# Side-chain replacements in a nanobody against a PIN domain protein

The target is a PIN domain-containing protein from the Rhizobium/Agrobacterium group.

Target sequence: MSHLPFLDTNIFIYAFLDDERSSKAQEIVSKPYVTSVQAFNEFASVVRRKWPQKWGEIRRSLDGLRRMAVTVVELDVQLNASAVDLVDKYNFAFYDALMVAAALEAESTVFLSEDMHDGLTVDGRMKIVNPFTARLHA

Starting nanobody, numbered sequentially along the chain: EVQLVESGGGVVQPGGSLRLSCAASGFTLGSYFMAWYRQAAGIERELIASIASDGDIYYVDSVKGRFTISRDNSENTMYLQMNSLRAEDTGLYYCARFDISLYIELYWGQGTLVTVSS

This is the structural model for those sequences.
Amino acid sequence: MSHLPFLDTNIFIYAFLDDERSSKAQEIVSKPYVTSVQAFNEFASVVRRKWPQKWGEIRRSLDGLRRMAVTVVELDVQLNASAVDLVDKYNFAFYDALMVAAALEAESTVFLSEDMHDGLTVDGRMKIVNPFTARLHA
Amino acid sequence: EVQLVESGGGVVQPGGSLRLSCAASGFTLGSYFMAWYRQAAGIERELIASIASDGDIYYVDSVKGRFTISRDNSENTMYLQMNSLRAEDTGLYYCARFDISLYIELYWGQGTLVTVSS
Repeated sequence: MSHLPFLDTNIFIYAFLDDERSSKAQEIVSKPYVTSVQAFNEFASVVRRKWPQKWGEIRRSLDGLRRMAVTVVELDVQLNASAVDLVDKYNFAFYDALMVAAALEAESTVFLSEDMHDGLTVDGRMKIVNPFTARLHA
Repeated sequence: EVQLVESGGGVVQPGGSLRLSCAASGFTLGSYFMAWYRQAAGIERELIASIASDGDIYYVDSVKGRFTISRDNSENTMYLQMNSLRAEDTGLYYCARFDISLYIELYWGQGTLVTVSS
């Protein structure tokens, strides 16, 4: 069971941005983590569209991110069904629910994302945390 | 001229110990996320232990309690103390520097071979 954070797609995206969030995102992705194949799919799509990188460059980044990941949750029918249940229960956007479902399958207790409800506890077992808000608890 | 040189591998009996070293040059080791990876025959390199620039340490479950990662910033060297070695620990051991810039990748040493056999 992992004490490592589960990283949402936007953490990986912000590691490429040249703004105040880039430094924090780079720090986070420079330590071991858990994530889902879905996050890598979304990363490839966004990076290809927003930065005219060649597919070889994108593959190199994906390979590096995968090697830093302790667990990469695969997508299957059960995960899809779990995502539907989470949408119904929490009113998440569907792909957000899929990521949350993957994090729950990995038994993560912390889900890092900028664009979900900071502080929400899912099923009494996992907390969604925005790592970019000032004064993360210390 | 970034360079990572592993040493300390060898042949050891099950239950034995080895200490691996990773000497770094061309950069300050303590400023980077550094890790040990292991590659058994027919398998991709896998992360086994890491130390972040802030000193945060991680071990995979299969080596917890048996392996200790450390660094000596004055010698610009990272270490892996391996105790209670098992046959399944056999493989090529690489040190790696995590690098993030235009894209994300690791810089690797050439590896040092550890063989655990009776």

All structures, and the effect of every replacement, come from computational predictions and have not been measured.

## Round 1: I100V

The replacement I100V, in the binder's CDR3 loop, is predicted to be harmless, leaving the design about level with the start. The starting nanobody cannot be placed reliably on the target, so I100 has no contacts to compare. Valine keeps the branched, nonpolar character of isoleucine with one carbon fewer, and it rests against target residues Q26 and V29. These contacts bring no clear advantage, and the start remains the best design so far.

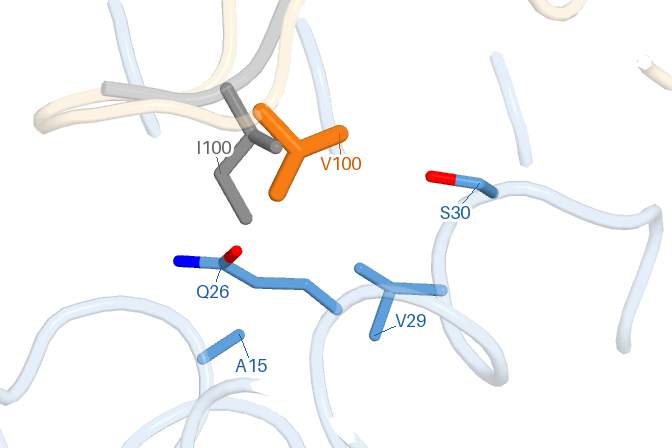
I100V beside target residues A15, Q26, V29 and S30, with the old side chain in gray, the new one in orange and the target's residues in blue. Each close-up shows one of several predicted models, with close polar atoms joined by dashes; the discussion ignores those that don't recur across predictions.

## Round 2: I104L

Further along CDR3, I104L is predicted to diminish binding. Leucine has the same size as isoleucine but branches one carbon farther from the backbone, so this is mainly a change of shape. Neither version settles into a dependable position on the target, which leaves the loss unexplained. The replacement is dropped.

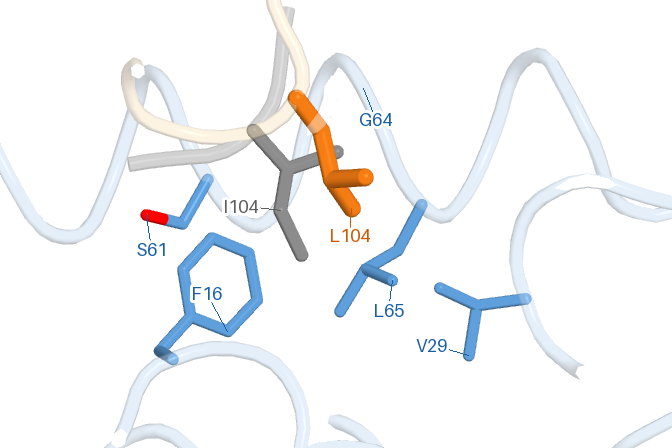
I104L with target residues F16, V29, S61, G64 and L65.

## Round 3: I100Q and E105D

Together, the CDR3 replacements I100Q and E105D are predicted to be harmful. The first trades a nonpolar side chain for a polar amide, and the second shortens an acidic side chain while keeping its charge. The binder's placement is uncertain before and after, and neither change can be blamed individually. Both are set aside.

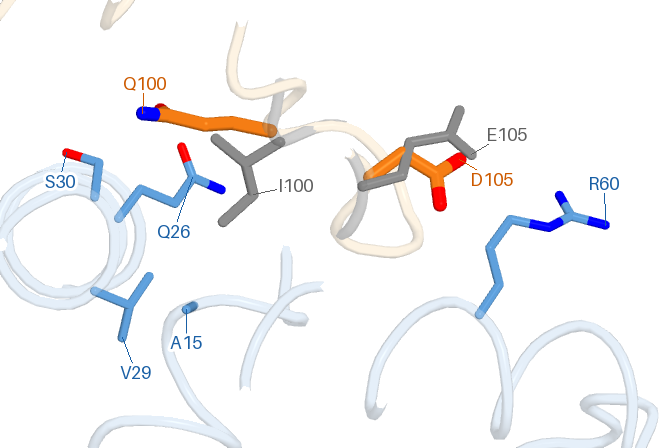
I100Q and E105D with target residues A15, Q26, V29, S30 and R60.

## Round 4: Y58V

In the binder's CDR2, Y58V is predicted to destabilize the complex. Valine offers much less packing surface than a tyrosine ring and has no hydroxyl group. Either difference could matter, but there are no trustworthy contacts to decide between them. Y58 stays.

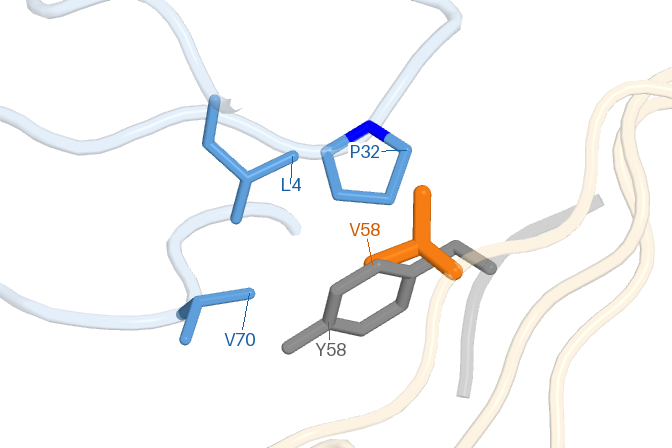
Y58V near target residues L4, P32 and V70.

## Round 5: I104N

The CDR3 replacement I104N is predicted to diminish binding relative to the start. Asparagine is small and polar, and burying it is costly unless its amide finds hydrogen-bond partners. That is only a possible reason, since the way this variant meets the target is unresolved. It is not kept.

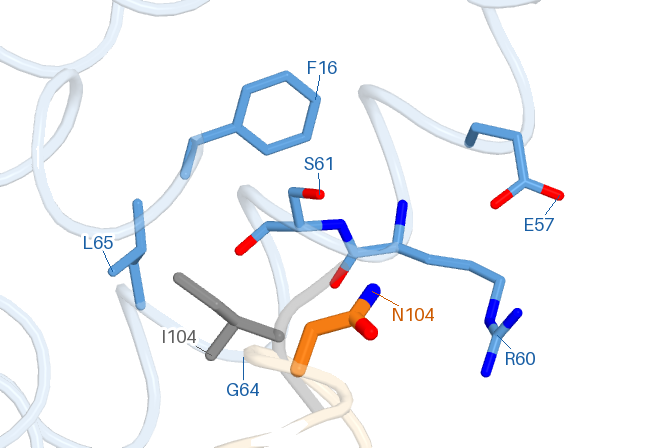
I104N among target residues F16, E57, R60, S61, G64 and L65.

## Round 6: D54K and I104L

Pairing D54K in CDR2 with I104L in CDR3 is predicted to be harmful. D54K turns a negative charge on the binder into a positive one, but again no reliable arrangement of the complex emerges. Because I104L is unfavorable alone, the result says little about the charge reversal. The start is still the best design so far.

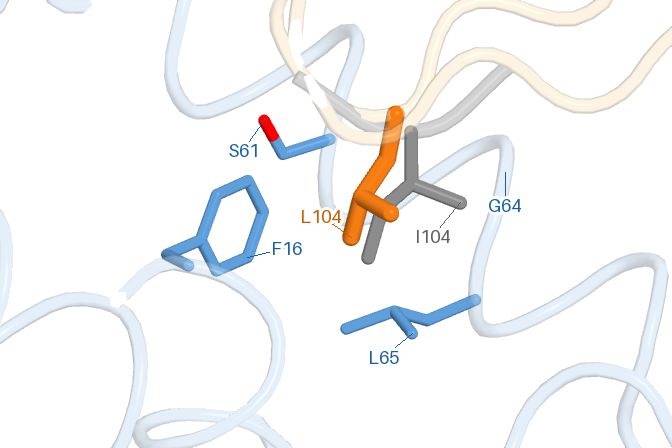
I104L alongside target residues F16, S61, G64 and L65.

## Round 7: L102I and I104F

The CDR3 pair L102I and I104F is predicted to boost binding greatly. Where the start has no well-defined position, this nanobody docks with F104 against target residues A15, F16, F43, S61 and L65. These helical residues form a largely nonpolar pocket, which a broad aromatic ring plausibly fills better than isoleucine, leucine or asparagine can.

The binder's I102 makes no consistent contact with the target. The contacts therefore point toward F104, but I102 could influence the loop's shape, and the gain belongs to the pair. Both are carried forward in the new best design so far.

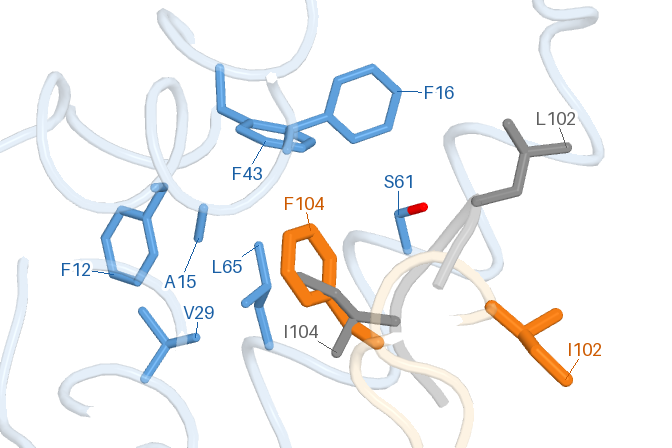
L102I and I104F with target residues F12, A15, F16, V29, F43, S61 and L65.

## Round 8: I57T and E105Q

Adding I57T in CDR2 and E105Q in CDR3 is predicted to destabilize the complex. Binder position 57 has no lasting contact as either isoleucine or threonine. E105, however, forms a salt bridge with target R60, whereas the neutral Q105 finds no steady partner.

The backbone hydrogen bond from binder Y103 to target S61 also disappears, and new packing of I100 on target V29 and F104 on target G64 does not compensate. The lost charge pair is a likely cause, although an indirect effect of I57T cannot be excluded. Neither replacement is retained.

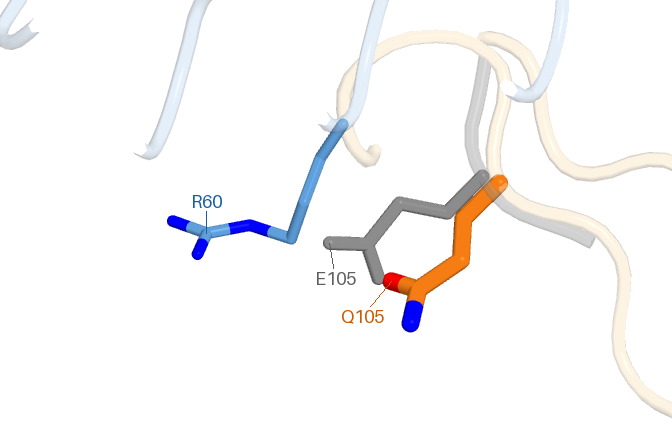
E105Q next to target residue R60.

## Round 9: I100V

Made in the design that carries I102 and F104, I100V is predicted to be helpful. Both isoleucine and valine lie against target Q26, and the difference appears elsewhere, as binder F104 now also reaches target G64. The smaller side chain may let CDR3 settle more closely against the target.

The same replacement is neutral in round 1, perhaps because such fine adjustment matters only once the loop is anchored. V100 becomes part of the best design so far.

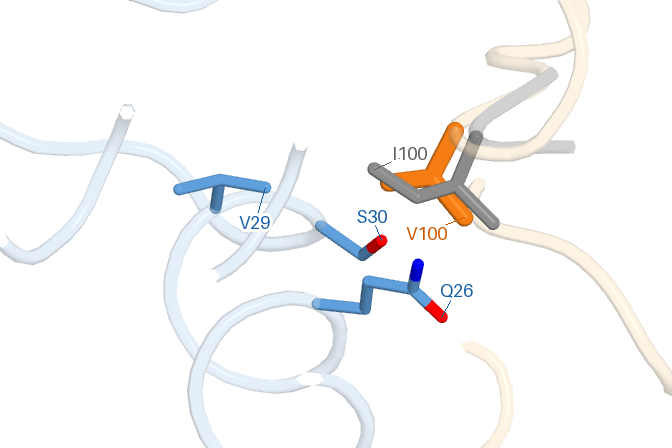
I100V with target residues Q26, V29 and S30.

## Round 10: Y103P

Y103P, also in CDR3, is predicted to stabilize the complex. The tyrosine leans on target E57 and R60, while the proline touches target F16 and hydrogen-bonds through its backbone to target S61. Binder E105 gains packing against target R60, and binder L106 loses its contact with target G64.

Proline restricts backbone motion, so it may hold neighboring F104 in a suitable orientation while adding nonpolar surface at the pocket's edge. It is carried forward.

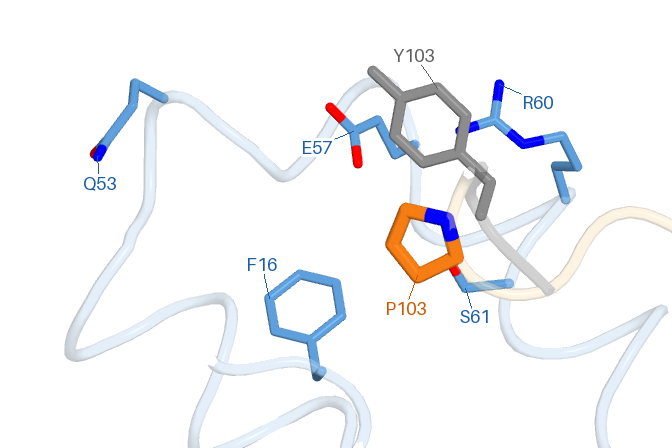
Y103P with target residues F16, Q53, E57, R60 and S61.

## Round 11: P103S and F104L

Combining P103S with F104L is predicted to diminish binding sharply. Serine keeps the backbone hydrogen bond to target S61 but lacks proline's contact with F16. Leucine still meets target F16, F43 and L65, yet loses A15, S61 and G64.

A new backbone hydrogen bond from binder V100 to target Q26 does not rescue the design. A more flexible loop and a less completely filled pocket may both contribute, and the best design so far keeps P103 and F104.

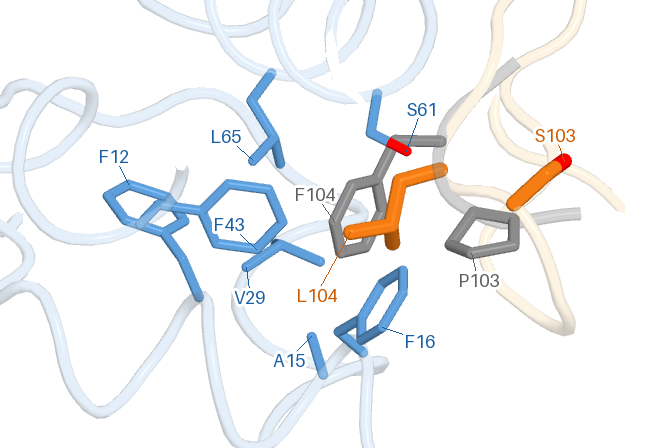
P103S and F104L amid target residues F12, A15, F16, V29, F43, S61 and L65.

## Round 12: F33W

In the binder's CDR1, F33W is predicted to be very harmful. F33 nestles against target S30, K31, P32 and M68, but with tryptophan there the nanobody no longer has a reliable placement. The larger double ring probably cannot fit the space that phenylalanine occupies, a reminder that one aromatic residue is not always a substitute for another. F33 stays.

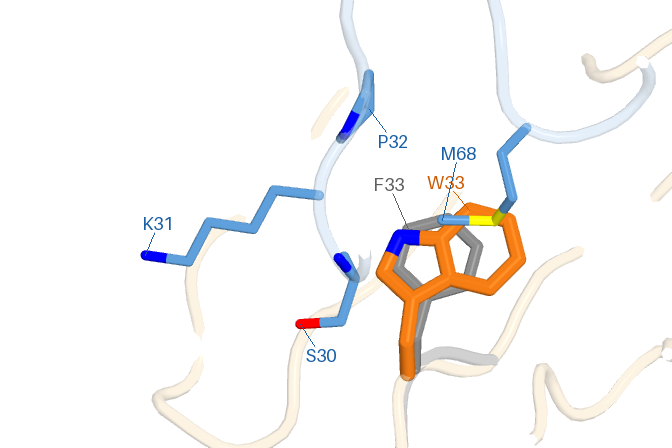
F33W with target residues S30, K31, P32 and M68.

## Round 13: D54S

The CDR2 replacement D54S is predicted to destabilize the complex severely. D54 forms a salt bridge with target K31, which the uncharged serine only grazes. Across the interface, binder E105 also stops packing against target R60.

Since this replacement is made alone, the loss can be assigned to position 54, most likely through removal of the negative charge facing the lysine. The aspartate is retained.

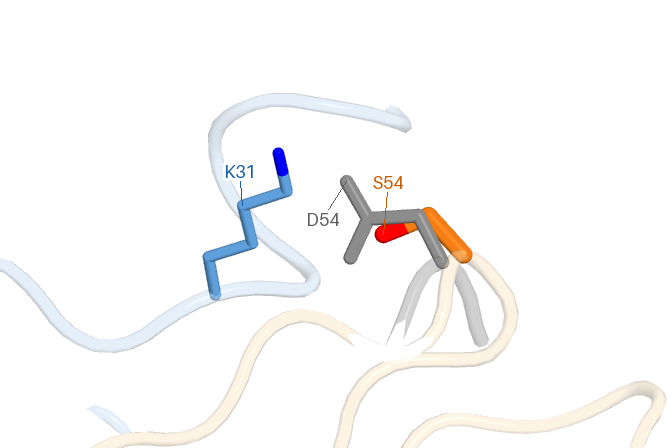
D54S beside target residue K31.

## Round 14: P103Q and F104L

P103Q and F104L together are predicted to be strongly harmful. Like serine, glutamine preserves the backbone hydrogen bond to target S61 without packing against F16. Leucine here contacts only A15 and L65 of the target pocket.

The hydrogen bond evidently does not require proline, and it seems insufficient when the surrounding nonpolar packing is reduced. Both replacements are discarded.

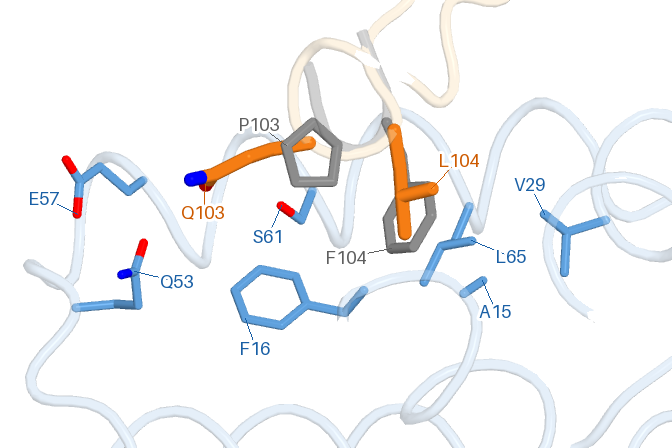
P103Q and F104L with target residues A15, F16, V29, Q53, E57, S61 and L65.

## Round 15: Y58F and F104L

Y58F in CDR2, combined with F104L in CDR3, is predicted to diminish binding by a large margin. Phenylalanine at binder position 58 keeps the tyrosine's contacts with target L4, P32 and V70. L104 touches target F16, S61 and L65 and makes a backbone hydrogen bond to S61, but gives up A15, F43 and G64.

The neighboring contacts shift too. Binder I102 now touches target F16, P103 loses both F16 and its hydrogen bond to S61, and E105 no longer packs against target R60. F104L is the likelier cause, as it also features in rounds 11 and 14, though it is never tested alone. Neither replacement is kept.

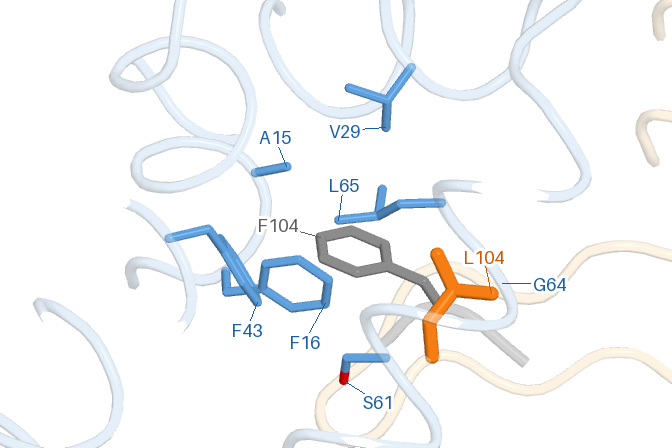
F104L with target residues A15, F16, V29, F43, S61, G64 and L65.

## The design with I100V, L102I, Y103P and I104F

The best design overall is the one from round 10. Its replacements all lie in CDR3, and together they are predicted to stabilize the complex greatly relative to the start, with a confidently modelled interface.

Final sequence: EVQLVESGGGVVQPGGSLRLSCAASGFTLGSYFMAWYRQAAGIERELIASIASDGDIYYVDSVKGRFTISRDNSENTMYLQMNSLRAEDTGLYYCARFDVSIPFELYWGQGTLVTVSS

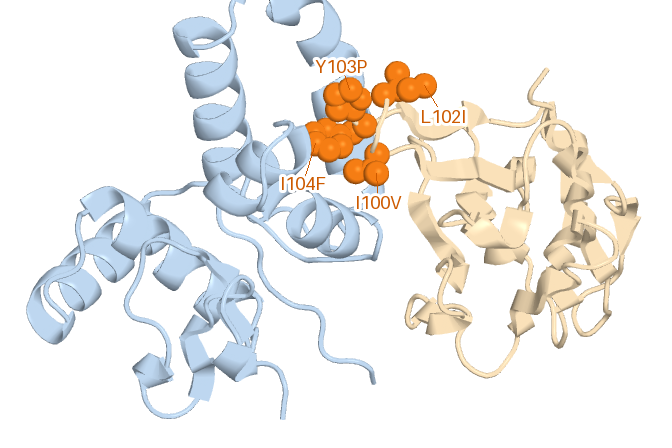
The whole final complex, with the target in pale blue, the binder in pale orange and the side chains that differ from the start as orange spheres.

## What this target wants from a binder

The predictions favor phenylalanine at binder position 104, seated in the target pocket around A15, F16, F43 and L65, with proline beside it at 103. They also favor a compact valine at 100 against target Q26, phenylalanine at 33 against target S30 to P32 and M68, and an aromatic ring at 58 near target L4, P32 and V70.

Acidic side chains suit the target's basic residues: binder D54 and D56 pair with K31, and E105 lies against R60. The modelled interface also includes binder F98 against target V29, S30 and M68, and binder Y37, R45, L106 and W108 around target R67, although no round tests these positions.

The predictions disfavor enlarging F33 to tryptophan, removing the charge at 54 and shrinking Y58 to valine. Designs with leucine or asparagine at 104 also fare poorly, as do the paired changes that replace P103 or E105.